# Mutating a nanobody against a Psychromonas protein-disulfide isomerase

A phenylalanine on a helix was the most distinctive residue of this site on a protein-disulfide isomerase from Psychromonas. Beside it lay a methionine and a strand with backbone groups free to pair with a binder, here a nanobody. All structures and binding outcomes below were computed, and none was measured experimentally.

Target sequence: MSSELYFIYDSHCPWSYAATPLVVALTEAFPEMELHAWHCANYDGGNSVGFNTIKAVERESDVTFSQEYVRFADSPKNSIISANLLTWVATKQSDKFLPVLEALQHEHFVNGNSLGKKIDFNELAEDLKLSIPNKVFKEELSKDAMFVQSEISDLQAFMGTAAFPALLLVHNDNAVLLNHAQYIGAPESIVADVQKQLQD

Starting nanobody: QVQLQESGGGLVQPGGSLRLSCAASGTDGDDPVIGWYRQAPGKERELVASIAHDRPTMYAESVEGRFTISRDNVKNTLYLQMNSLKPEDTAMYYCRDLYTGSWGQGTQVTVSS

The predicted pose of the binder on its target:
């Protein structure tokens, strides 16, 4: 019997930030469950998050935002390099994926780091001891990150939604689109519900 | 184009069962992605279940373990078996071709004591 969790997210997305504790809780509780975390690269420098979104996430979840981040809520965001980095980590150093994702989110949402340009990653790469290939730092999606976009499109067609973040639990011959919104205020509660589904 | 016709809705007591049918025509695709949606009063339509050729069947978390989607390729008909029905399952149920975006007309399911 096998189980897989698909997580469609953007590391610059406040709702994905609120959903990440759910993924951490599930992977800790179910270490045999395979995680497929796919960065959807929603921010290409043309979009912003907006203050109202940040307020909604603060109200509905346990995550925090710094003044350094909130001050620039209306500034365009660019997650392209983060998408390349997280795709590379997920492929080549998968045991580090969640720590790297959490560190990127902390740098962005708590330390106010834009993470939009190569120089923004220098300290984080040193701290995490990552030997990051130059292809990650191009301001266009890497080939691997582009392939992930096609995988996301196929999964979104299957799920009947392009909304993100998305958590799809696959167990045996069934897939369940988890309602992450009901858990982000109390992340530990997702473990009991998923445990019940895995016993089928 | 794709035409979808739902049937099988009705009034049922809590704990009861219904089987919805979706007769499809004009679906000449090799691998159609077809699903059931529902819309409760005052709420947005939500995907309930979907089926595709080479994939696990997919369910919304709220119906997992109670609802079963299936397909009869000979009749070109999609089914939703709904067991252990609850008042919160009360909604208009729609069948949709997820590839083309086409909707059926809907069939009403009412669960009340």
């Amino acid at each position: 019997m096998s189980s897989e969790l698909y997580f469609i997210y953007d590391s610059h997305c406040p709702w994905s930030y609120a959903a990440t504790p759910l993924v951490v809780a599930l992977t800790e509780a179910f270490p045999e469950m395979e995680l497929h975390a796919w960065h959807c690269a929603n921010y290409d420098g043309g979009n912003s998050v907006g203050f109202n979104t940040i307020k909604a996430v603060e109200r509905e979840s346990d995550v925090t935002f710094s003044q350094e981040y909130v001050r620039f809520a209306d500034s365009p965001k660019n997650s392209i390099i983060s998408a390349n980095l997280l795709t590379w980590v997920a492929t080549k150093q998968s045991d580090k994926f969640l720590p790297v994702l959490e560190a990127l989110q902390h740098e962005h949402f708590v330390n106010g780091n834009s993470l939009g340009k190569k120089i923004d990653f220098n300290e984080l790469a040193e701290d995490l001891k990552l030997s990051i290939p130059n292809k990650v730092f191009k301001e266009e999606l890497s080939k691997d990150a582009m392939f992930v976009q096609s995988e996301i499109s196929d999964l979104q067609a299957f799920m009947g939604t392009a909304a993100f973040p998305a958590l799809l639990l696959v167990h045996n011959d069934n897939a369940v689109l988890l309602n992450h919104a009901q858990y982000i205020g109390a992340p530990e509660s997702i473990v009991a519900d998923v445990q019940k589904q895995l016993q089928d | 184009q794709v035409q979808l016709q739902e049937s099988g809705g009705g009034l049922v007591q809590p704990g009861g069962s219904l089987r919805l049918s979706c007769a499809a025509s004009g679906t000449d695709g090799d691998d159609p992605v077809i699903g059931w949606y529902r819309q409760a009063p005052g709420k947005e339509r939500e995907l309930v279940a979907s089926i595709a050729h080479d994939r696990p069947t997919m369910y919304a978390e709220s119906v997992e373990g109670r609802f079963t989607i299936s397909r009869d390729n000979v009749k070109n008909t999609l089914y939703l078996q709904m067991n252990s029905l609850k008042p919160e399952d009360t909604a208009m149920y729609y069948c949709r071709d997820l590839y083309t975006g086409s909707w059926g007309q809907g069939t009403q399911v009412t669960v009340s004591s």

Numbering is sequential along each chain and follows no antibody scheme. Residues numbered above 113 always belong to the target.

Initially, binder Val33, Ala52, Arg55 and Met58 surrounded target Phe158, while Ser50 hydrogen-bonded to its backbone. Thr57 and Tyr59, in the binder's CDR2, paired with the target backbone at Asp173, Ala175 and Leu177. Framework Glu61 extended this pairing and reached target Tyr183. Each step mutated the best design so far, called the parent.

## Step 1: T57L

The predicted consequence of T57L for complex formation was a large loss. Binder Thr57 had made backbone hydrogen bonds with target Asp173 and Ala175 and also hydrogen-bonded to Asn174, but the leucine variant could not be placed reliably. Threonine's hydroxyl and its preference for an extended backbone probably suited this polar edge. The parent was kept.

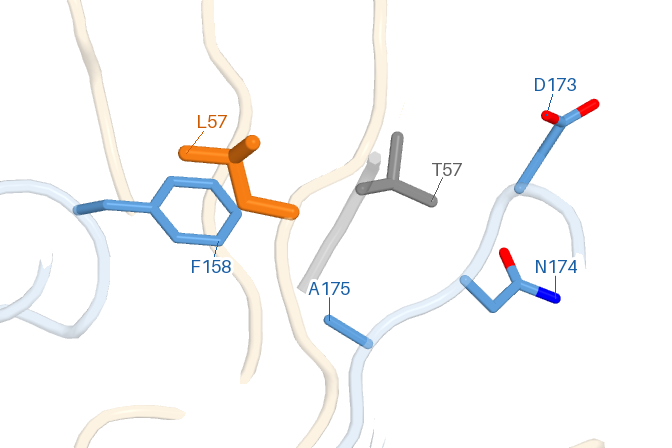
T57L laid onto the parent's pose near target Phe158, Asp173, Asn174 and Ala175, with the old side chain gray, the new one orange and target residues blue. Throughout, dashed lines are the polar contacts of just the one model drawn; only those that persist from model to model count as bonds in the text.

## Step 2: V33I/M58I

When V33I/M58I was introduced, predicted binding improved. Binder residue 33 still rested against target Phe158. Residue 58 kept target Phe158 and Met159 but exchanged Ala175 for Leu168, and binder Thr57 lost its hydrogen bond to Asn174. The isoleucines may have fitted this hydrophobic patch more closely, although neither can be credited alone. Both were carried forward.

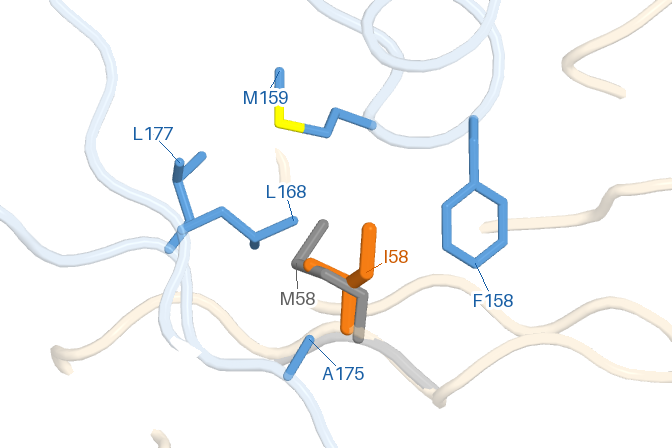
M58I among target Phe158, Met159, Leu168, Ala175 and Leu177.

## Step 3: D30S

In the modelled complex, the D30S variant bound more favorably than the parent and replaced it. Neither aspartate nor serine at this CDR1 position touched the target consistently, so contacts did not explain the gain. Removing a negative charge may have helped against a site bearing several aspartates.

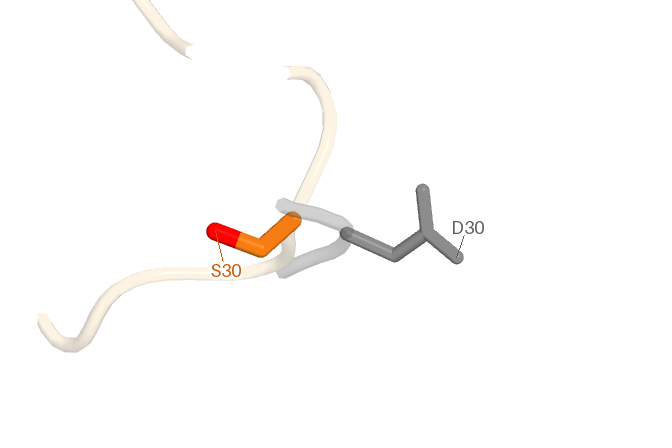
D30S, with the earlier binder laid onto the variant's pose and no target residue close enough to draw.

## Step 4: S50G/R55E

The S50G/R55E variant was expected to bind less tightly than the parent and was dropped. Glycine gave up binder Ser50's hydrogen bond to the Phe158 backbone, and binder Tyr37 lost its bond to the Gly160 backbone. Glu55 still lay against Phe158. The missing hydroxyl or the new negative charge near target Asp154 could have been responsible.

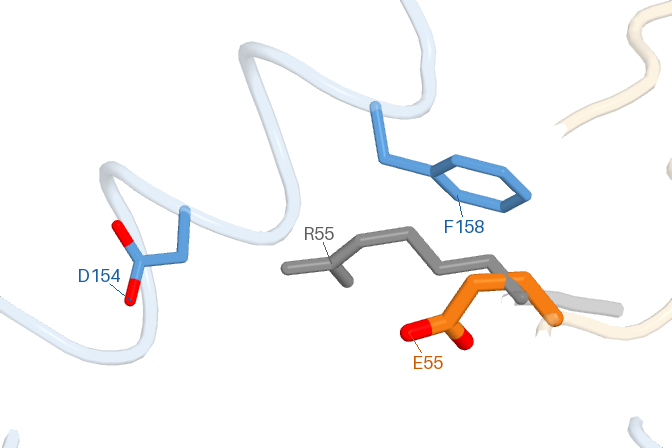
R55E beside target Asp154 and Phe158.

## Step 5: D28I

Carrying D28I, the binder formed a weaker predicted interaction than the parent did, so Asp28 stayed. Neither side chain made lasting contact with the target, leaving the loss unexplained. Alongside D30S, this suggested that removing negative charge from CDR1 was not sufficient in itself.

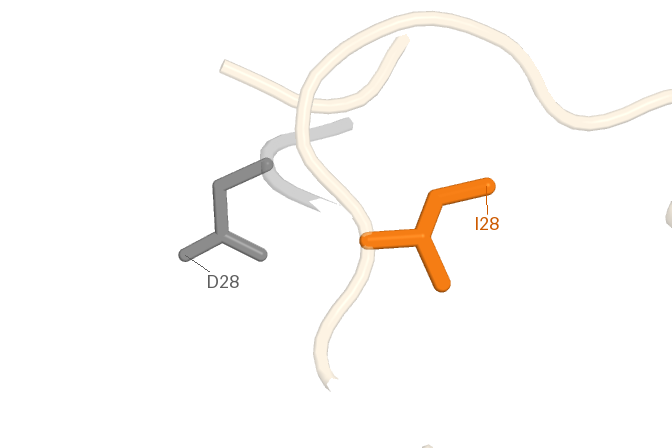
D28I, with no target residue close enough to draw.

## Step 6: Y59I

Y59I was computed to be a strongly affinity-reducing mutation and was discarded. Binder Tyr59 had paired with the backbone of target Ala175 and Leu177, whereas the variant had no dependable pose. Although those bonds use only main-chain atoms, the tyrosine ring may have helped position them.

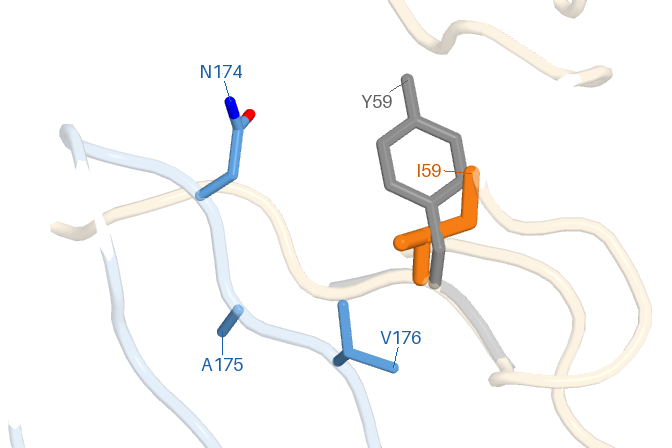
Y59I beside target Asn174, Ala175 and Val176.

## Step 7: Y59V

For Y59V, the modelled result was a large loss of binding. No trustworthy arrangement replaced the parent's pairing with target Ala175 and Leu177. Valine generally favors strands, so strand preference alone apparently could not substitute for tyrosine, which was retained.

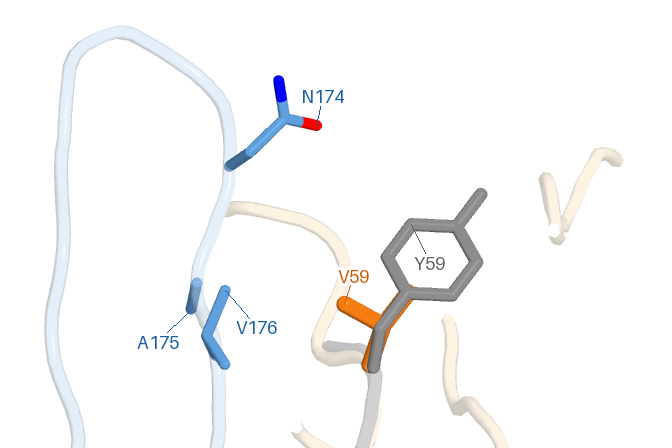
Y59V beside target Asn174, Ala175 and Val176.

## Step 8: I51Y

With I51Y introduced, binding was predicted to improve, and the variant became the parent. Binder residue 51 only grazed target Phe158, before and after. The new contacts appeared nearby: binder Ser50 packed against Phe158, and Arg55 formed a salt bridge with target Asp154. Tyrosine may therefore have acted indirectly, by adjusting how CDR2 sat against the helix.

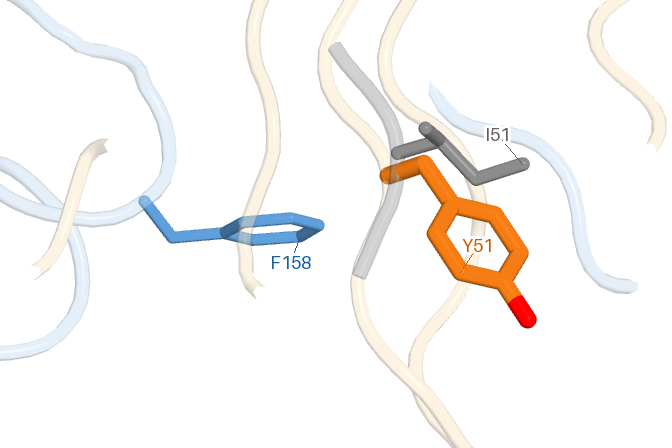
I51Y near target Phe158.

## Step 9: Y59L

In the computed complex, the Y59L variant bound far less favorably than the parent and was set aside. Where binder Tyr59 had paired with target Ala175 and Leu177, leucine gave no reliable placement. Unlike isoleucine and valine, leucine does not branch at the beta carbon, so such branching was unlikely to be the whole problem.

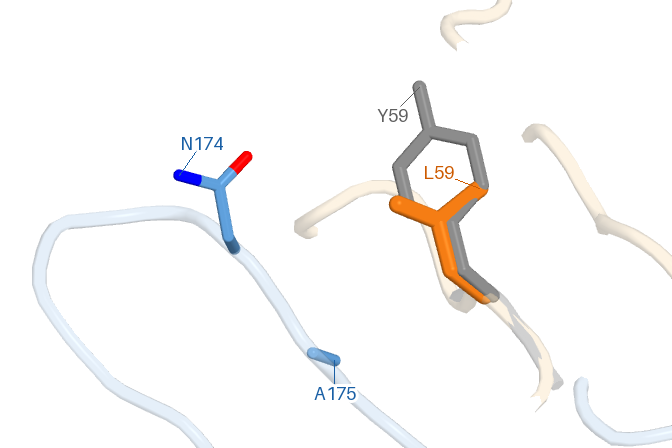
Y59L beside target Asn174 and Ala175.

## Step 10: Y51I/R55G

The Y51I/R55G variant was expected to bind far less tightly than the parent, which was kept. Binder Tyr51 had only brushed target Phe158, while Arg55 had packed against it and paired with Asp154. The variant had no convincing pose. Because Ile51 had supported a complex in earlier parents, suspicion fell mainly on glycine, which removes both arginine's charge and its long packing surface.

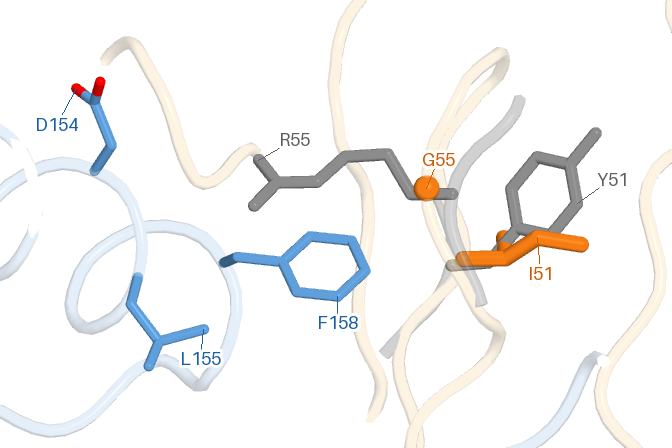
Y51I/R55G near target Asp154, Leu155 and Phe158.

## Step 11: L98N

Carrying L98N, the binder formed a stronger predicted interaction and became the parent. In CDR3, Leu98 had by now been resting against target Phe158, and asparagine instead hydrogen-bonded to that residue's backbone. Binder Tyr37 moved its hydrogen bond from the backbone of Gly160 to that of Met159, while binder Leu47 lost contact with Met159. Helix ends often expose unpaired carbonyls, which may explain why an amide suited this spot.

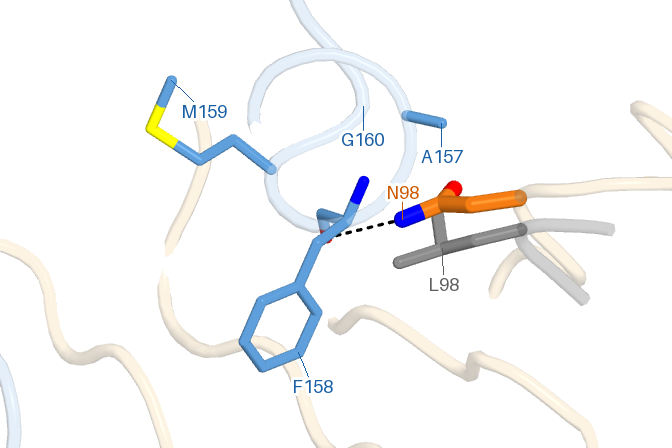
L98N beside target Ala157, Phe158, Met159 and Gly160.

## Step 12: S50L

S50L was predicted to reduce affinity greatly and was not adopted. Leucine still touched target Phe158 but could not make serine's hydrogen bond to its backbone. The salt bridge between binder Arg55 and target Asp154 also disappeared. Together with the S50G/R55E result, this suggested that the hydroxyl mattered, although leucine's bulk may also have displaced its neighbors.

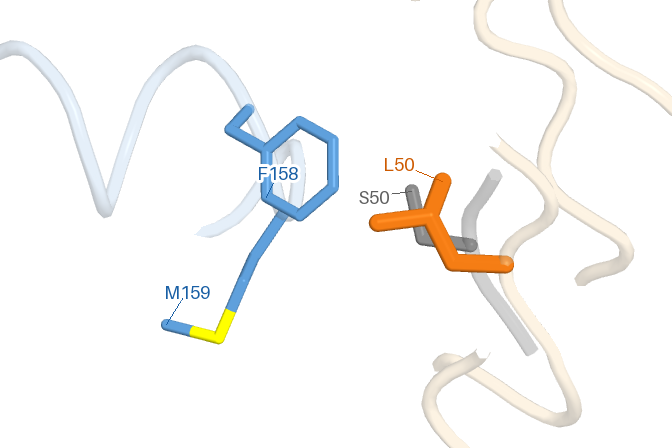
S50L beside target Phe158 and Met159.

## Step 13: Y51R

The computed effect of Y51R on complex formation was a loss, so Tyr51 remained. Arginine, like tyrosine, scarcely reached target Phe158, and the contacts offered no explanation. An aromatic ring may have supported CDR2 better than either isoleucine or a flexible, charged chain.

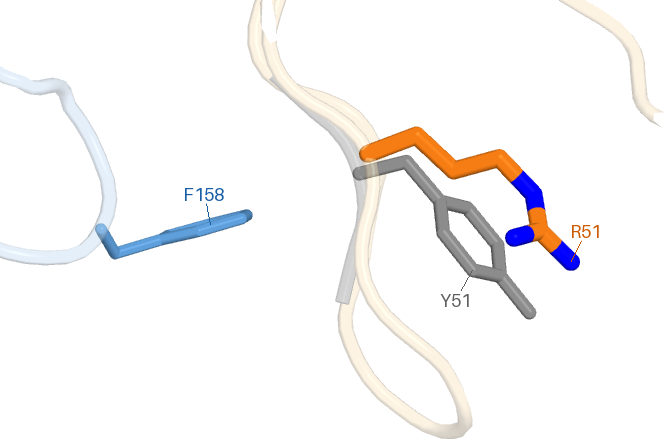
Y51R near target Phe158.

## Step 14: Y59G

When Y59G was introduced, predicted binding weakened sharply, and the parent stood. Binder Tyr59 had been paired with target Ala175 and Leu177, but the glycine variant could not be positioned with confidence. Losing the ring, compounded by glycine's flexibility, plausibly left this segment poorly supported.

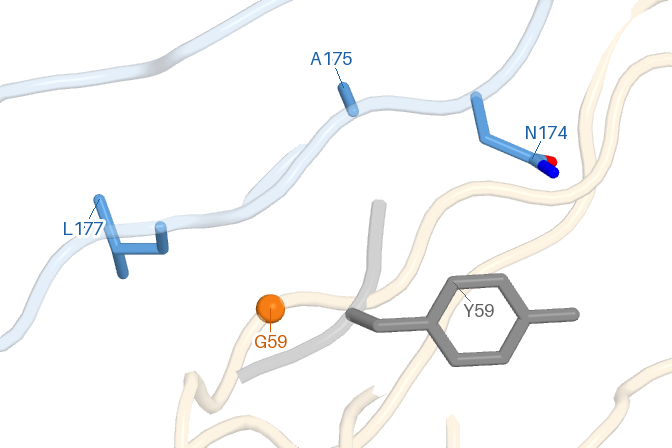
Y59G laid onto the parent's pose beside target Asn174, Ala175 and Leu177.

## Step 15: Y51D/Y59I

As modelled, the Y51D/Y59I variant bound far less favorably than the parent and was rejected. Binder Asp51 made no persistent target contact. Ile59 this time kept the backbone bonds to target Ala175 and Leu177 and packed against Val176, while binder Tyr37 gained packing and a hydrogen bond at Gly160. However, the binder lost Ser50's packing against Phe158, Glu64's against Val176, and Arg55's salt bridge with Asp154. The two mutations' contributions could not be separated, but preserving the strand pairing was evidently not enough.

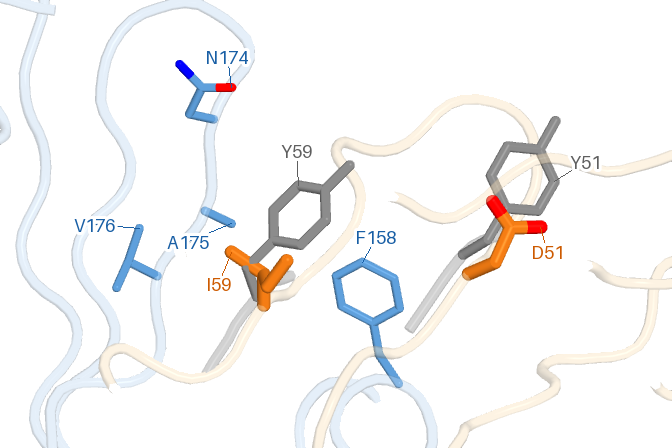
Y51D/Y59I near target Phe158, Asn174, Ala175 and Val176.

## The resulting design: D30S/V33I/I51Y/M58I/L98N

The best design emerged at step 11. It was predicted to bind far better than the starting nanobody, with a confidently modelled interface.

Final nanobody: QVQLQESGGGLVQPGGSLRLSCAASGTDGSDPIIGWYRQAPGKERELVASYAHDRPTIYAESVEGRFTISRDNVKNTLYLQMNSLKPEDTAMYYCRDNYTGSWGQGTQVTVSS

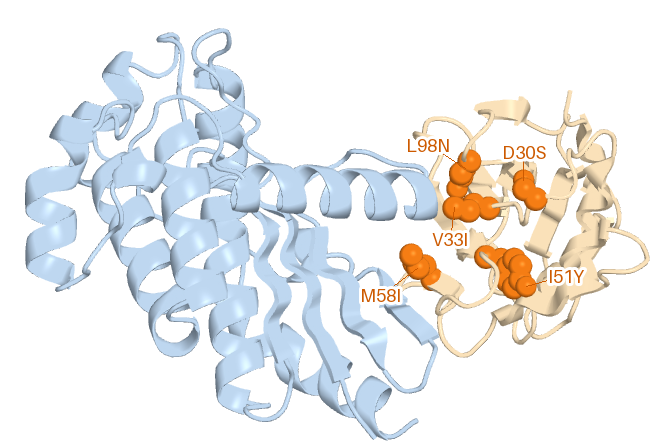
The whole final complex, with the target pale blue, the binder pale orange and side chains that differ from the start as orange spheres.

## What this target wants from a binder

The predictions favored enclosing target Phe158 with nonpolar surface from binder Ile33, Ala52 and Ile58, and with an arginine at 55 that could also pair with target Asp154. The backbone at the helix end was best served by hydrogen-bonding side chains: a small serine at binder position 50, asparagine at 98 and the unvaried Tyr37.

Along the target strand, they favored backbone pairing through binder Thr57 and Tyr59. Glu61 continued that pairing and contacted target Tyr183, although no alternative was tried. Binder Tyr51, Ser30 and Asp28 were preferred despite little or no direct contact.

The predictions argued against aliphatic residues or glycine at binder position 59, leucine at 50 or 57, isoleucine at 28 and arginine at 51. Replacing Arg55 was also disfavored, though that evidence came only from paired mutations.